Q: What is the target, and where does the binder sit?

A: It is an acyl-CoA thioesterase from the PVC group of bacteria, possibly just one domain of the protein. The site centres on a beta strand, with a helix and loops alongside it.

Q: The target's sequence is MQPLTHRHTLRVRYSETDQMGTFYHARALDWFECTRSEFIRTRLGLSYAEVEARGVFLPVVEAYLHLVGRARYDDLLTIQATLHRHGRARLRFDMEVRQADSGHLVVTGYTVHAFVDAQGRAIRPPSWFLALLEQPLPAPTPSDLTRVTGPEQSRPGSNCDQLPGEG

The starting design, a 64-residue minibinder, is GWEFYVRFNNPKYAGIATRAMRYLVSGDFKALQELKKEVEELAKETGEDLKLIAKKREKDDSEN

This is the structural model for those sequences.
Amino acid sequence: MQPLTHRHTLRVRYSETDQMGTFYHARALDWFECTRSEFIRTRLGLSYAEVEARGVFLPVVEAYLHLVGRARYDDLLTIQATLHRHGRARLRFDMEVRQADSGHLVVTGYTVHAFVDAQGRAIRPPSWFLALLEQPLPAPTPSDLTRVTGPEQSRPGSNCDQLPGEG
Amino acid sequence: GWEFYVRFNNPKYAGIATRAMRYLVSGDFKALQELKKEVEELAKETGEDLKLIAKKREKDDSEN
Repeated sequence: MQPLTHRHTLRVRYSETDQMGTFYHARALDWFECTRSEFIRTRLGLSYAEVEARGVFLPVVEAYLHLVGRARYDDLLTIQATLHRHGRARLRFDMEVRQADSGHLVVTGYTVHAFVDAQGRAIRPPSWFLALLEQPLPAPTPSDLTRVTGPEQSRPGSNCDQLPGEG
Repeated sequence: GWEFYVRFNNPKYAGIATRAMRYLVSGDFKALQELKKEVEELAKETGEDLKLIAKKREKDDSEN
């Protein structure tokens, strides 16, 4: 399967900066989480919550961060995410965070996710999940192909700009 | 810059990366080293595949 890519853009908020001489902080994982959420929503046509309502959970089981450059309040950042199958039972998201105007690298890293059920036990990725993931774009609902082109989905949803650190 | 790597089999430890990141950003390297030891002991006690690495690269090898 060809790697799937997604580009997300966000602006660094005041609450995401620190006084310790670095201009970014632990929020890099929140930036990754927002990007993954939008990636999944765009690719599957389902929110992370809807995936969970179907009994499928994707906890992080491995993470890597390399903090390279700086980010300050009100910087515009572009995050490039690439999704791979990680063996037959996991997903891996590779992430690069860059200043949007200069292209300077801020953070690079990845997360690896297991598929588990509501009891936290490992499961095989469901066939419906893989089928949606492997489409070129999320398929619209078969009966209403034009509906989602409406204006409402252009807002970052519930967990990107405000960083809902839900866990 | 800094590198962090965490690995765990049980999702209840997913907050470890966030704690490590906070300590790094705040410059609390003592807490970061204590967290690393905590992860090592947890891996030993549980037998789970848990790992935390936090180190500063001597030179930014920006080839990435």

How do they fit together?

A: Every structure here, and every gain, loss or lack of change, is a computational estimate rather than a measurement. The binder's first strand pairs with the target's strand: binder Trp2, Phe4, Val6 and Phe8 form backbone hydrogen bonds with target Leu67, Leu65, Ala63 and Val61, respectively. The binder's first helix rests against the target's helix. Each candidate carries one mutation in the binder and is compared with the current lead, initially the starting design.

Q: What does p.Ser26Phe do to binding?

A: Nothing notable; predicted binding holds steady. Ser26, in the binder's first helix, only grazes target Asp18, and the much larger phenylalanine finds no lasting partner. The mutation is not kept.

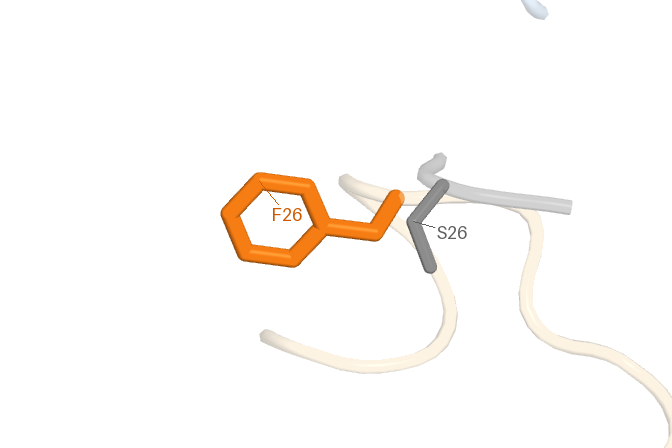
The p.Ser26Phe site, with the old binder laid onto the new pose, has the old side chain in gray and the new in orange; target residues, blue in these close-ups, are too distant to appear. Only one of the repeated predictions is pictured each time, with dashes for its possible hydrogen bonds; the text goes by what most predictions agree on, which may be fewer bonds.

Q: How does p.Glu3Trp change affinity for the target?

A: Probably leaves it unchanged. Glu3, on the pairing strand, hydrogen-bonds to and lies against target Tyr64. Tryptophan rests on target His66 instead, while binder Arg57 loses its hydrogen bond and packing with that histidine. The new contact may offset the losses. Glu3 stays.

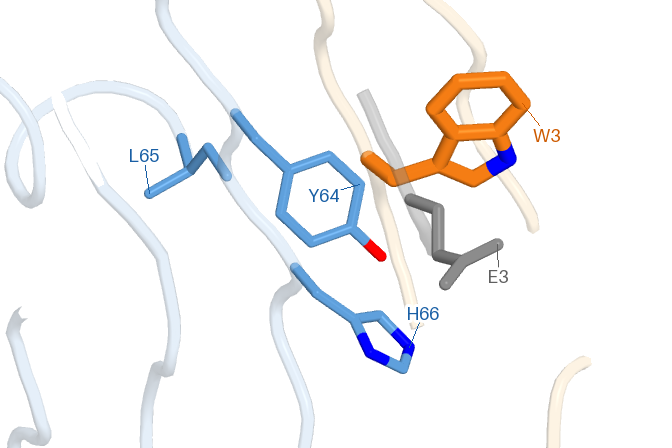
The p.Glu3Trp mutation beside target Tyr64, Leu65 and His66.

Q: Is the p.Phe8Leu candidate predicted to strengthen or weaken binding?

A: Predicted to strengthen it. At the end of the pairing strand, both residues make the same backbone hydrogen bond with target Val61, so the contacts don't explain the gain. A smaller hydrophobic side chain may simply fit more easily. This candidate becomes the current lead.

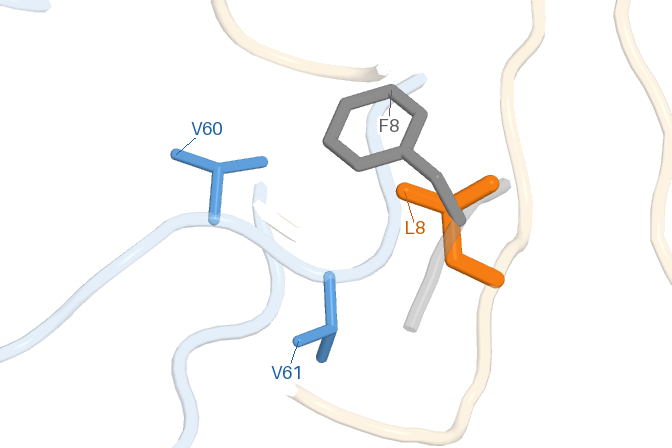
The p.Phe8Leu mutation near target Val60 and Val61.

Q: Does p.Met21Leu gain or lose affinity compared with the current lead?

A: It loses predicted affinity. From the first helix, Met21 reaches target Leu29 and Val60, whereas leucine reaches only Leu29. Binder Phe4 also loses its packing against target Leu65, and binder Leu24 against target Ala26. Methionine's long, flexible chain seems to fill this hydrophobic space better than a branched one, and it is retained.

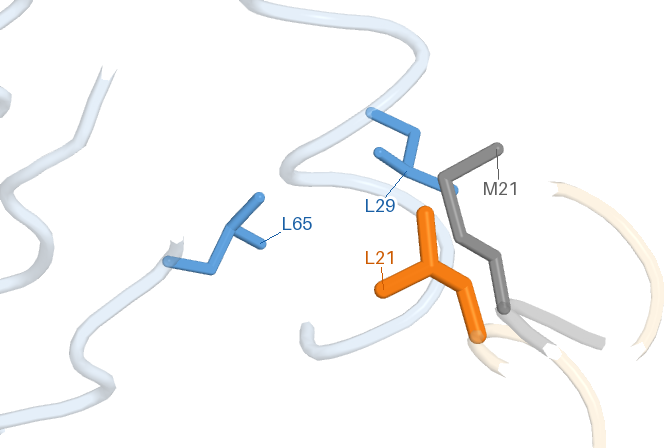
The p.Met21Leu mutation with target Leu29 and Leu65, the old binder laid onto the new pose.

Q: Up, down or flat: how does p.Ser62Phe affect binding?

A: Flat, by prediction. Position 62 is in the binder's tail, where neither serine nor phenylalanine stays in contact with the target. The current lead stands.

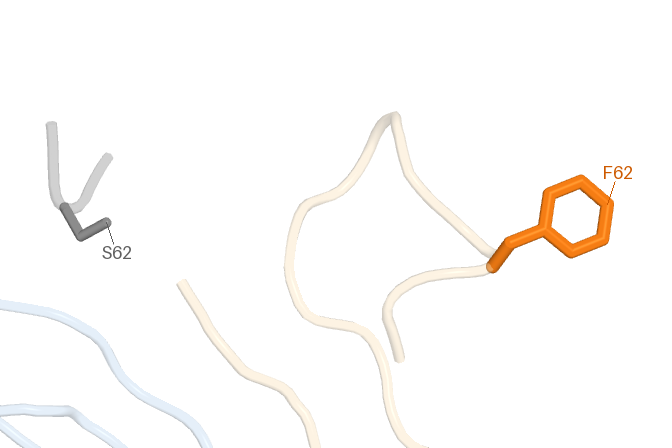
The p.Ser62Phe site, the old binder laid onto the new pose, with no target residue near enough to draw.

Q: What does p.Phe29Met do to binding?

A: Computed binding hardly moves. Phe29, in the binder's second helix, just brushes target Tyr24 and His25, and methionine makes no lasting contact. That light touch apparently contributes little. The mutation is set aside.

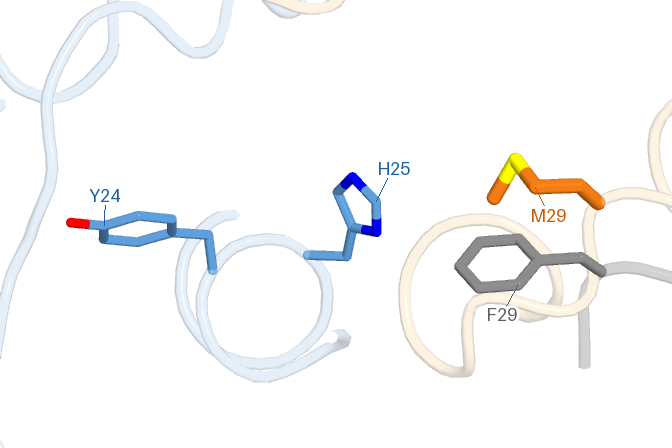
The p.Phe29Met mutation near target Tyr24 and His25.

Q: How does p.Phe29Tyr change affinity?

A: Probably leaves it where it is. Tyrosine keeps the ring and adds a hydroxyl, and it gains a hydrogen bond to target His25. At the rim of an interface, such a bond may do little more than replace one to water. Phe29 remains.

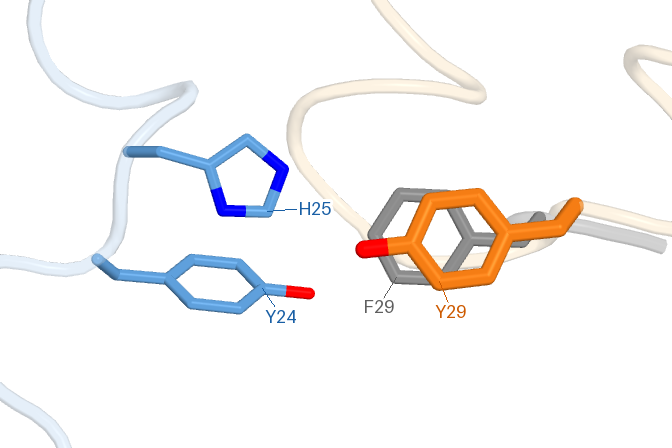
The p.Phe29Tyr mutation near target Tyr24 and His25.

Q: Is p.Ser62Lys predicted to strengthen or weaken binding?

A: Neither; predicted binding stays about the same. Like serine and phenylalanine, the positively charged lysine finds no steady target partner from this spot in the tail. It is not carried forward.

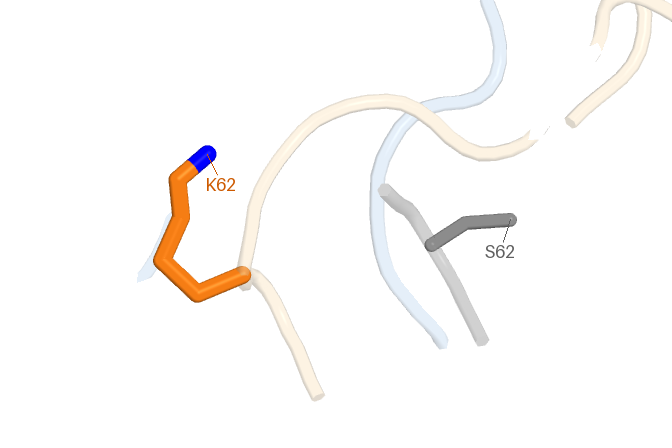
The p.Ser62Lys site, the old binder laid onto the new pose, with no target residue in range.

Q: Does p.Ala20Gly gain or lose affinity?

A: It gains a great deal of predicted affinity. Neither residue at this first-helix position has a steady target contact, so the effect looks indirect. Binder Asn9 gains a backbone hydrogen bond with target Val61, and binder Pro11 settles against target Pro59 and Val61. Meanwhile, binder Trp2, Phe4 and Arg7 lose side-chain packing on target Leu67, Leu65 and Glu62, respectively.

Glycine usually destabilizes a helix, but removing the methyl group here may let the binder's helix and strand nestle differently, bringing the loop between them onto the target. The current lead now carries Leu8 and Gly20.

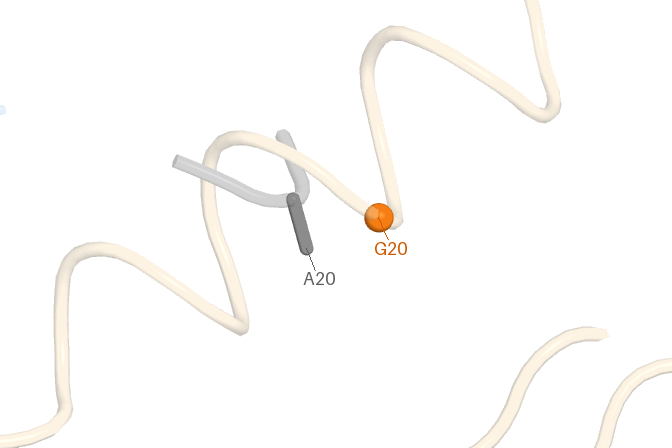
The p.Ala20Gly site, with no target residue close enough to show.

Q: Up, down or flat: how does p.Tyr5Val affect binding?

A: Down, in the prediction. Tyr5, on the pairing strand, hydrogen-bonds to target Glu62 and lies against both Glu62 and Tyr64. Valine suits a strand but is short and has no hydroxyl, and it keeps only the Tyr64 contact. Added packing by binder Trp2, Arg7 and Pro11 apparently fails to compensate. Tyr5 is kept.

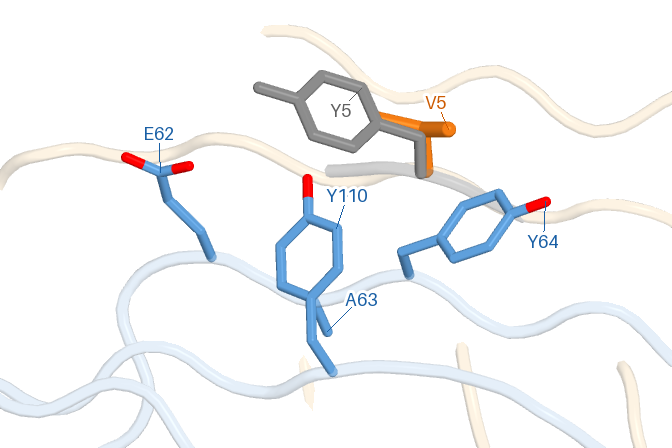
The p.Tyr5Val mutation with target Glu62, Ala63, Tyr64 and Tyr110.

Q: What does p.Thr18Asp do to binding?

A: Nothing notable is predicted. Neither threonine nor aspartate at this first-helix position holds a target contact. A backbone hydrogen bond appears between binder Val25 and target Ala26, without evident benefit. The current lead is unchanged.

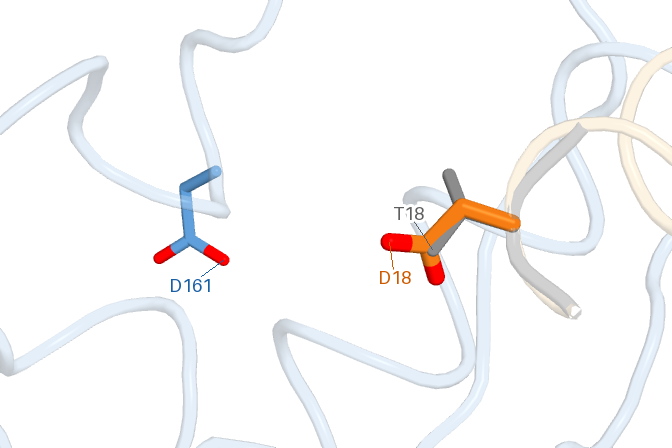
The p.Thr18Asp mutation with target Asp161.

Q: How does p.Tyr5Glu change affinity?

A: Probably lowers it sharply. Tyrosine's hydrogen bond and packing disappear, and glutamate only skims target Ala63, Tyr64 and Tyr110. Binder Asn9 loses its backbone bond to target Val61, and binder Pro11 leaves target Pro59, though it picks up Ala114. A new salt bridge between binder Arg7 and target Glu62 doesn't rescue the candidate.

Both valine and glutamate give up the ring and the bond to Glu62. Glutamate also brings a negative charge near that acidic target residue, which may explain its larger penalty. Tyr5 stays.

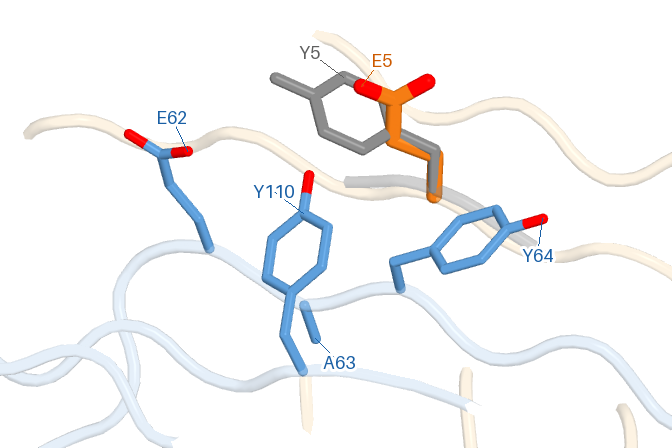
The p.Tyr5Glu mutation with target Glu62, Ala63, Tyr64 and Tyr110.

Q: Is p.Arg57Lys predicted to strengthen or weaken binding?

A: Neither; the prediction is about level. In the current lead, Arg57 on the binder's second strand makes only glancing contact with target His66. Lysine keeps the charge and drops that contact, while binder Pro11 gains packing on target Ala114. The mutation is not adopted.

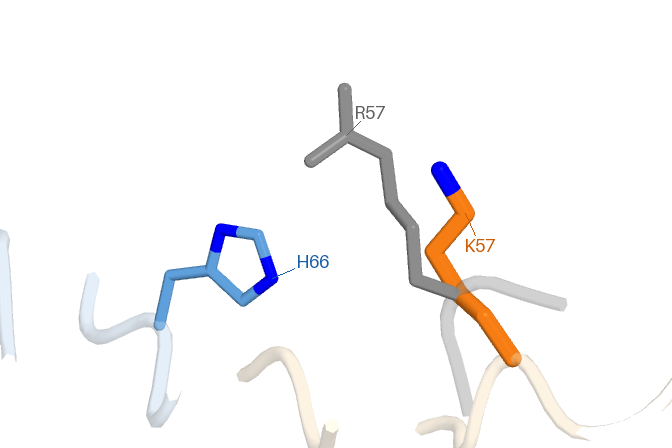
The p.Arg57Lys mutation near target His66.

Q: Does p.Leu24Tyr gain or lose affinity?

A: It loses heavily in the prediction, and the candidate cannot be placed on the target with confidence. Leu24, in the first helix, nestles against target Leu65 and Leu67. A longer, rigid ring with a polar tip may not fit that hydrophobic patch, but without a reliable pose the explanation is tentative. Leu24 is retained.

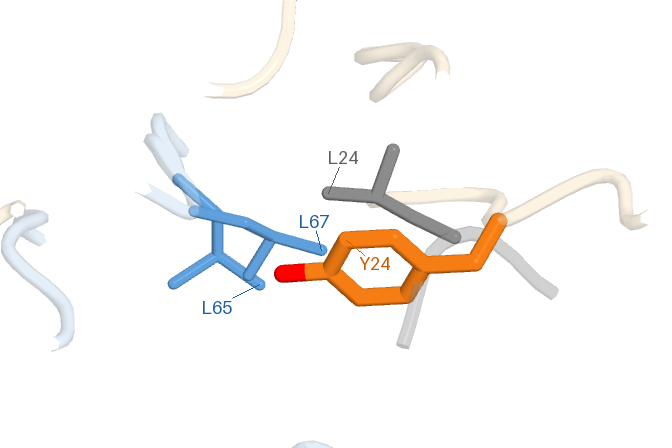
The p.Leu24Tyr candidate laid onto the earlier design's pose, with target Leu65 and Leu67.

Q: Up, down or flat: how does p.Ala14Leu affect binding?

A: Far down, as modelled. Ala14, in the loop before the first helix, sits against target Pro59. Leucine meets target Val60 instead, and the whole binder shifts. Binder Pro11 loses target Val61 and Val116, and binder Ala17 loses target Val60. The extra bulk seems to pry a close-fitting loop out of place, so Ala14 stays.

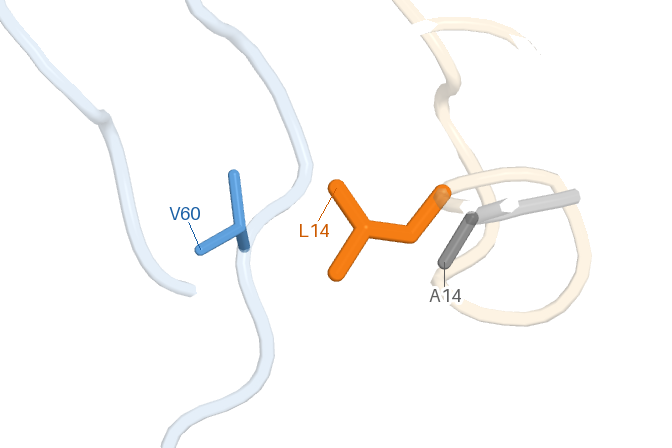
The p.Ala14Leu mutation with target Val60, the old binder laid onto the new pose.

Q: What does p.Pro11Tyr do to binding?

A: It is predicted to weaken binding. In that same loop, Pro11 tucks against target Pro59, Val61 and Val116. Tyrosine keeps Pro59 and Val116 but trades Val61 for Gly120. Proline's compact ring probably fits this nonpolar spot better, and it may also stiffen the loop. The mutation is dropped.

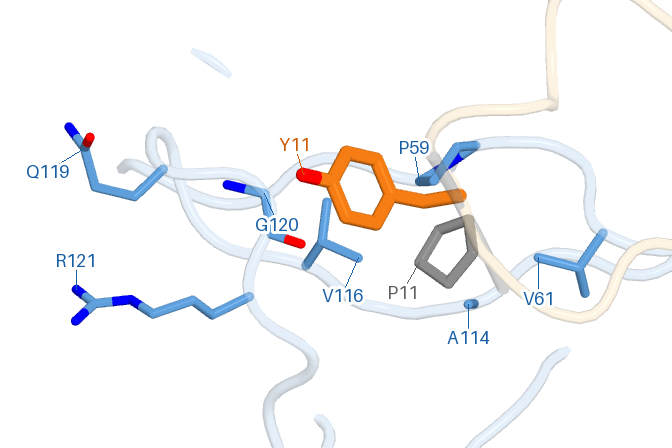
The p.Pro11Tyr mutation among target residues including Pro59, Val61, Val116 and Gly120.

Q: How does p.Gly15Ala change affinity?

A: Probably not at all. Neither glycine nor alanine at this loop position makes lasting contact with the target, and the extra methyl appears to be tolerated. The current lead keeps Gly15.

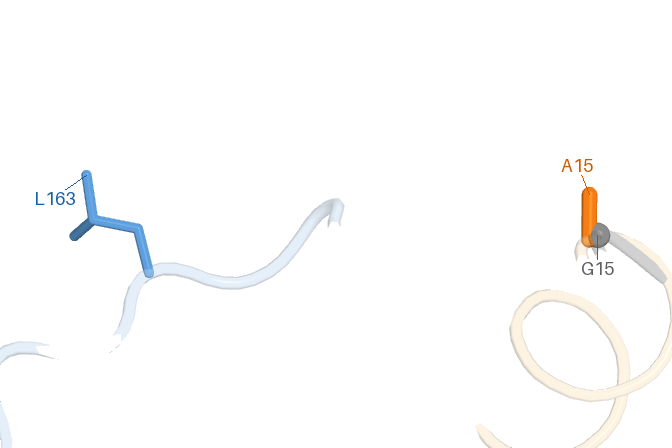
The p.Gly15Ala mutation with target Leu163.

Q: Is p.Phe4Tyr predicted to strengthen or weaken binding?

A: Predicted to strengthen it. In the current lead, Phe4 makes its backbone hydrogen bond with target Leu65 but has no steady side-chain packing there. Tyrosine keeps the bond and lies against target Leu65 and Leu67.

The pose also shifts. Binder Arg7, Pro11 and Lys12 gain contact with target Glu62, Ala114 and Gly120, respectively, while binder Tyr5, Val6 and Leu8 lose packing on target Tyr64, Ala63 and Val61. The benefit may therefore come from reseating the binder as well as from covering the leucines. Tyr4 joins Leu8 and Gly20 in the current lead.

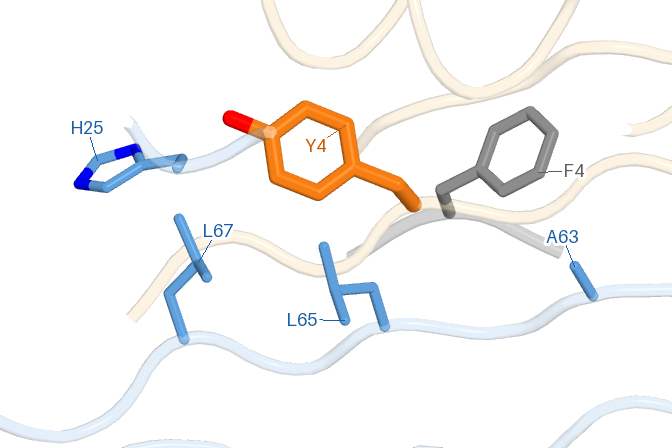
The p.Phe4Tyr mutation with target His25, Ala63, Leu65 and Leu67.

Q: Does p.Glu3Pro gain or lose affinity?

A: It loses predicted affinity. Proline still touches target Tyr64 and His66 but gives up glutamate's hydrogen bond to Tyr64. Binder Trp2 loses its backbone bond with target Leu67, binder Tyr4 its packing on target Leu65, and binder Lys59 its contact with target His66. New backbone bonds from binder Gly1 and extra packing by binder Met21 don't make up for this.

Tryptophan also lacked the Tyr64 bond, without a penalty in the starting design, so the likelier cause is proline's constrained backbone distorting the strand. Glu3 remains.

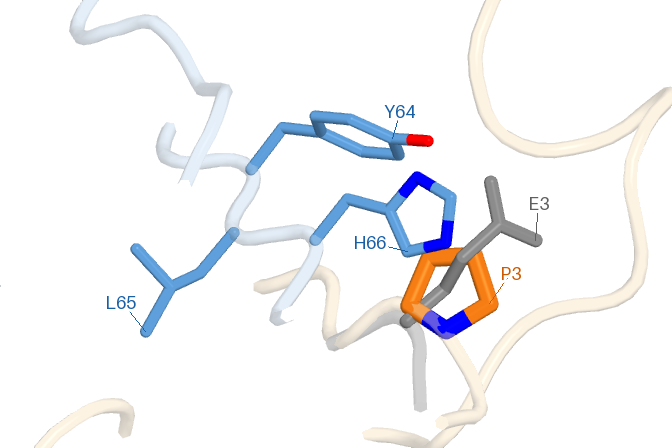
The p.Glu3Pro mutation beside target Tyr64, Leu65 and His66.

Q: Which design comes out best overall?

A: The one combining p.Phe4Tyr, p.Phe8Leu and p.Ala20Gly. It is predicted to bind far better than the starting design, and its interface is modelled with confidence.

Its sequence is GWEYYVRLNNPKYAGIATRGMRYLVSGDFKALQELKKEVEELAKETGEDLKLIAKKREKDDSEN

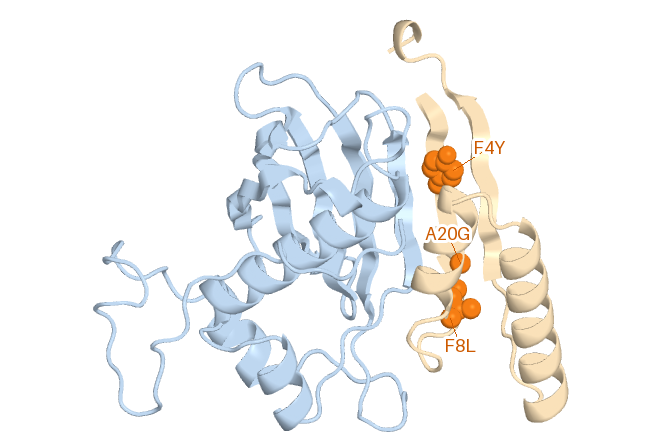
The final complex, with the target pale blue, the binder pale orange and the side chains that differ from the start as orange spheres.

Q: What does this target want from a binder?

A: The predictions favor an unbroken strand, with binder positions 2, 4, 6 and 8 pairing along the target from Leu67 to Val61. They prefer tyrosine at 4 to cover target Leu65 and Leu67, tyrosine at 5 to hydrogen-bond with target Glu62, and leucine over phenylalanine at 8.

In the binder's loop, they favor compact residues, Pro11 and Ala14, facing the target's nonpolar surface around Pro59 and Val116. In the first helix, they favor glycine at 20, flexible methionine at 21 against target Leu29, and leucine at 24. The final model also has binder Val25 against target His25, Ala26 and Leu65, and a salt bridge from binder Arg22 to target Asp30, though neither position is varied here.

The predictions argue against proline at binder position 3, a short or acidic side chain at 5, leucine at 21, and added bulk at 11, 14 or 24. The mutations tried at 15, 18, 26, 29, 57 and 62, where the binder has little or no target contact, make no clear difference to predicted binding.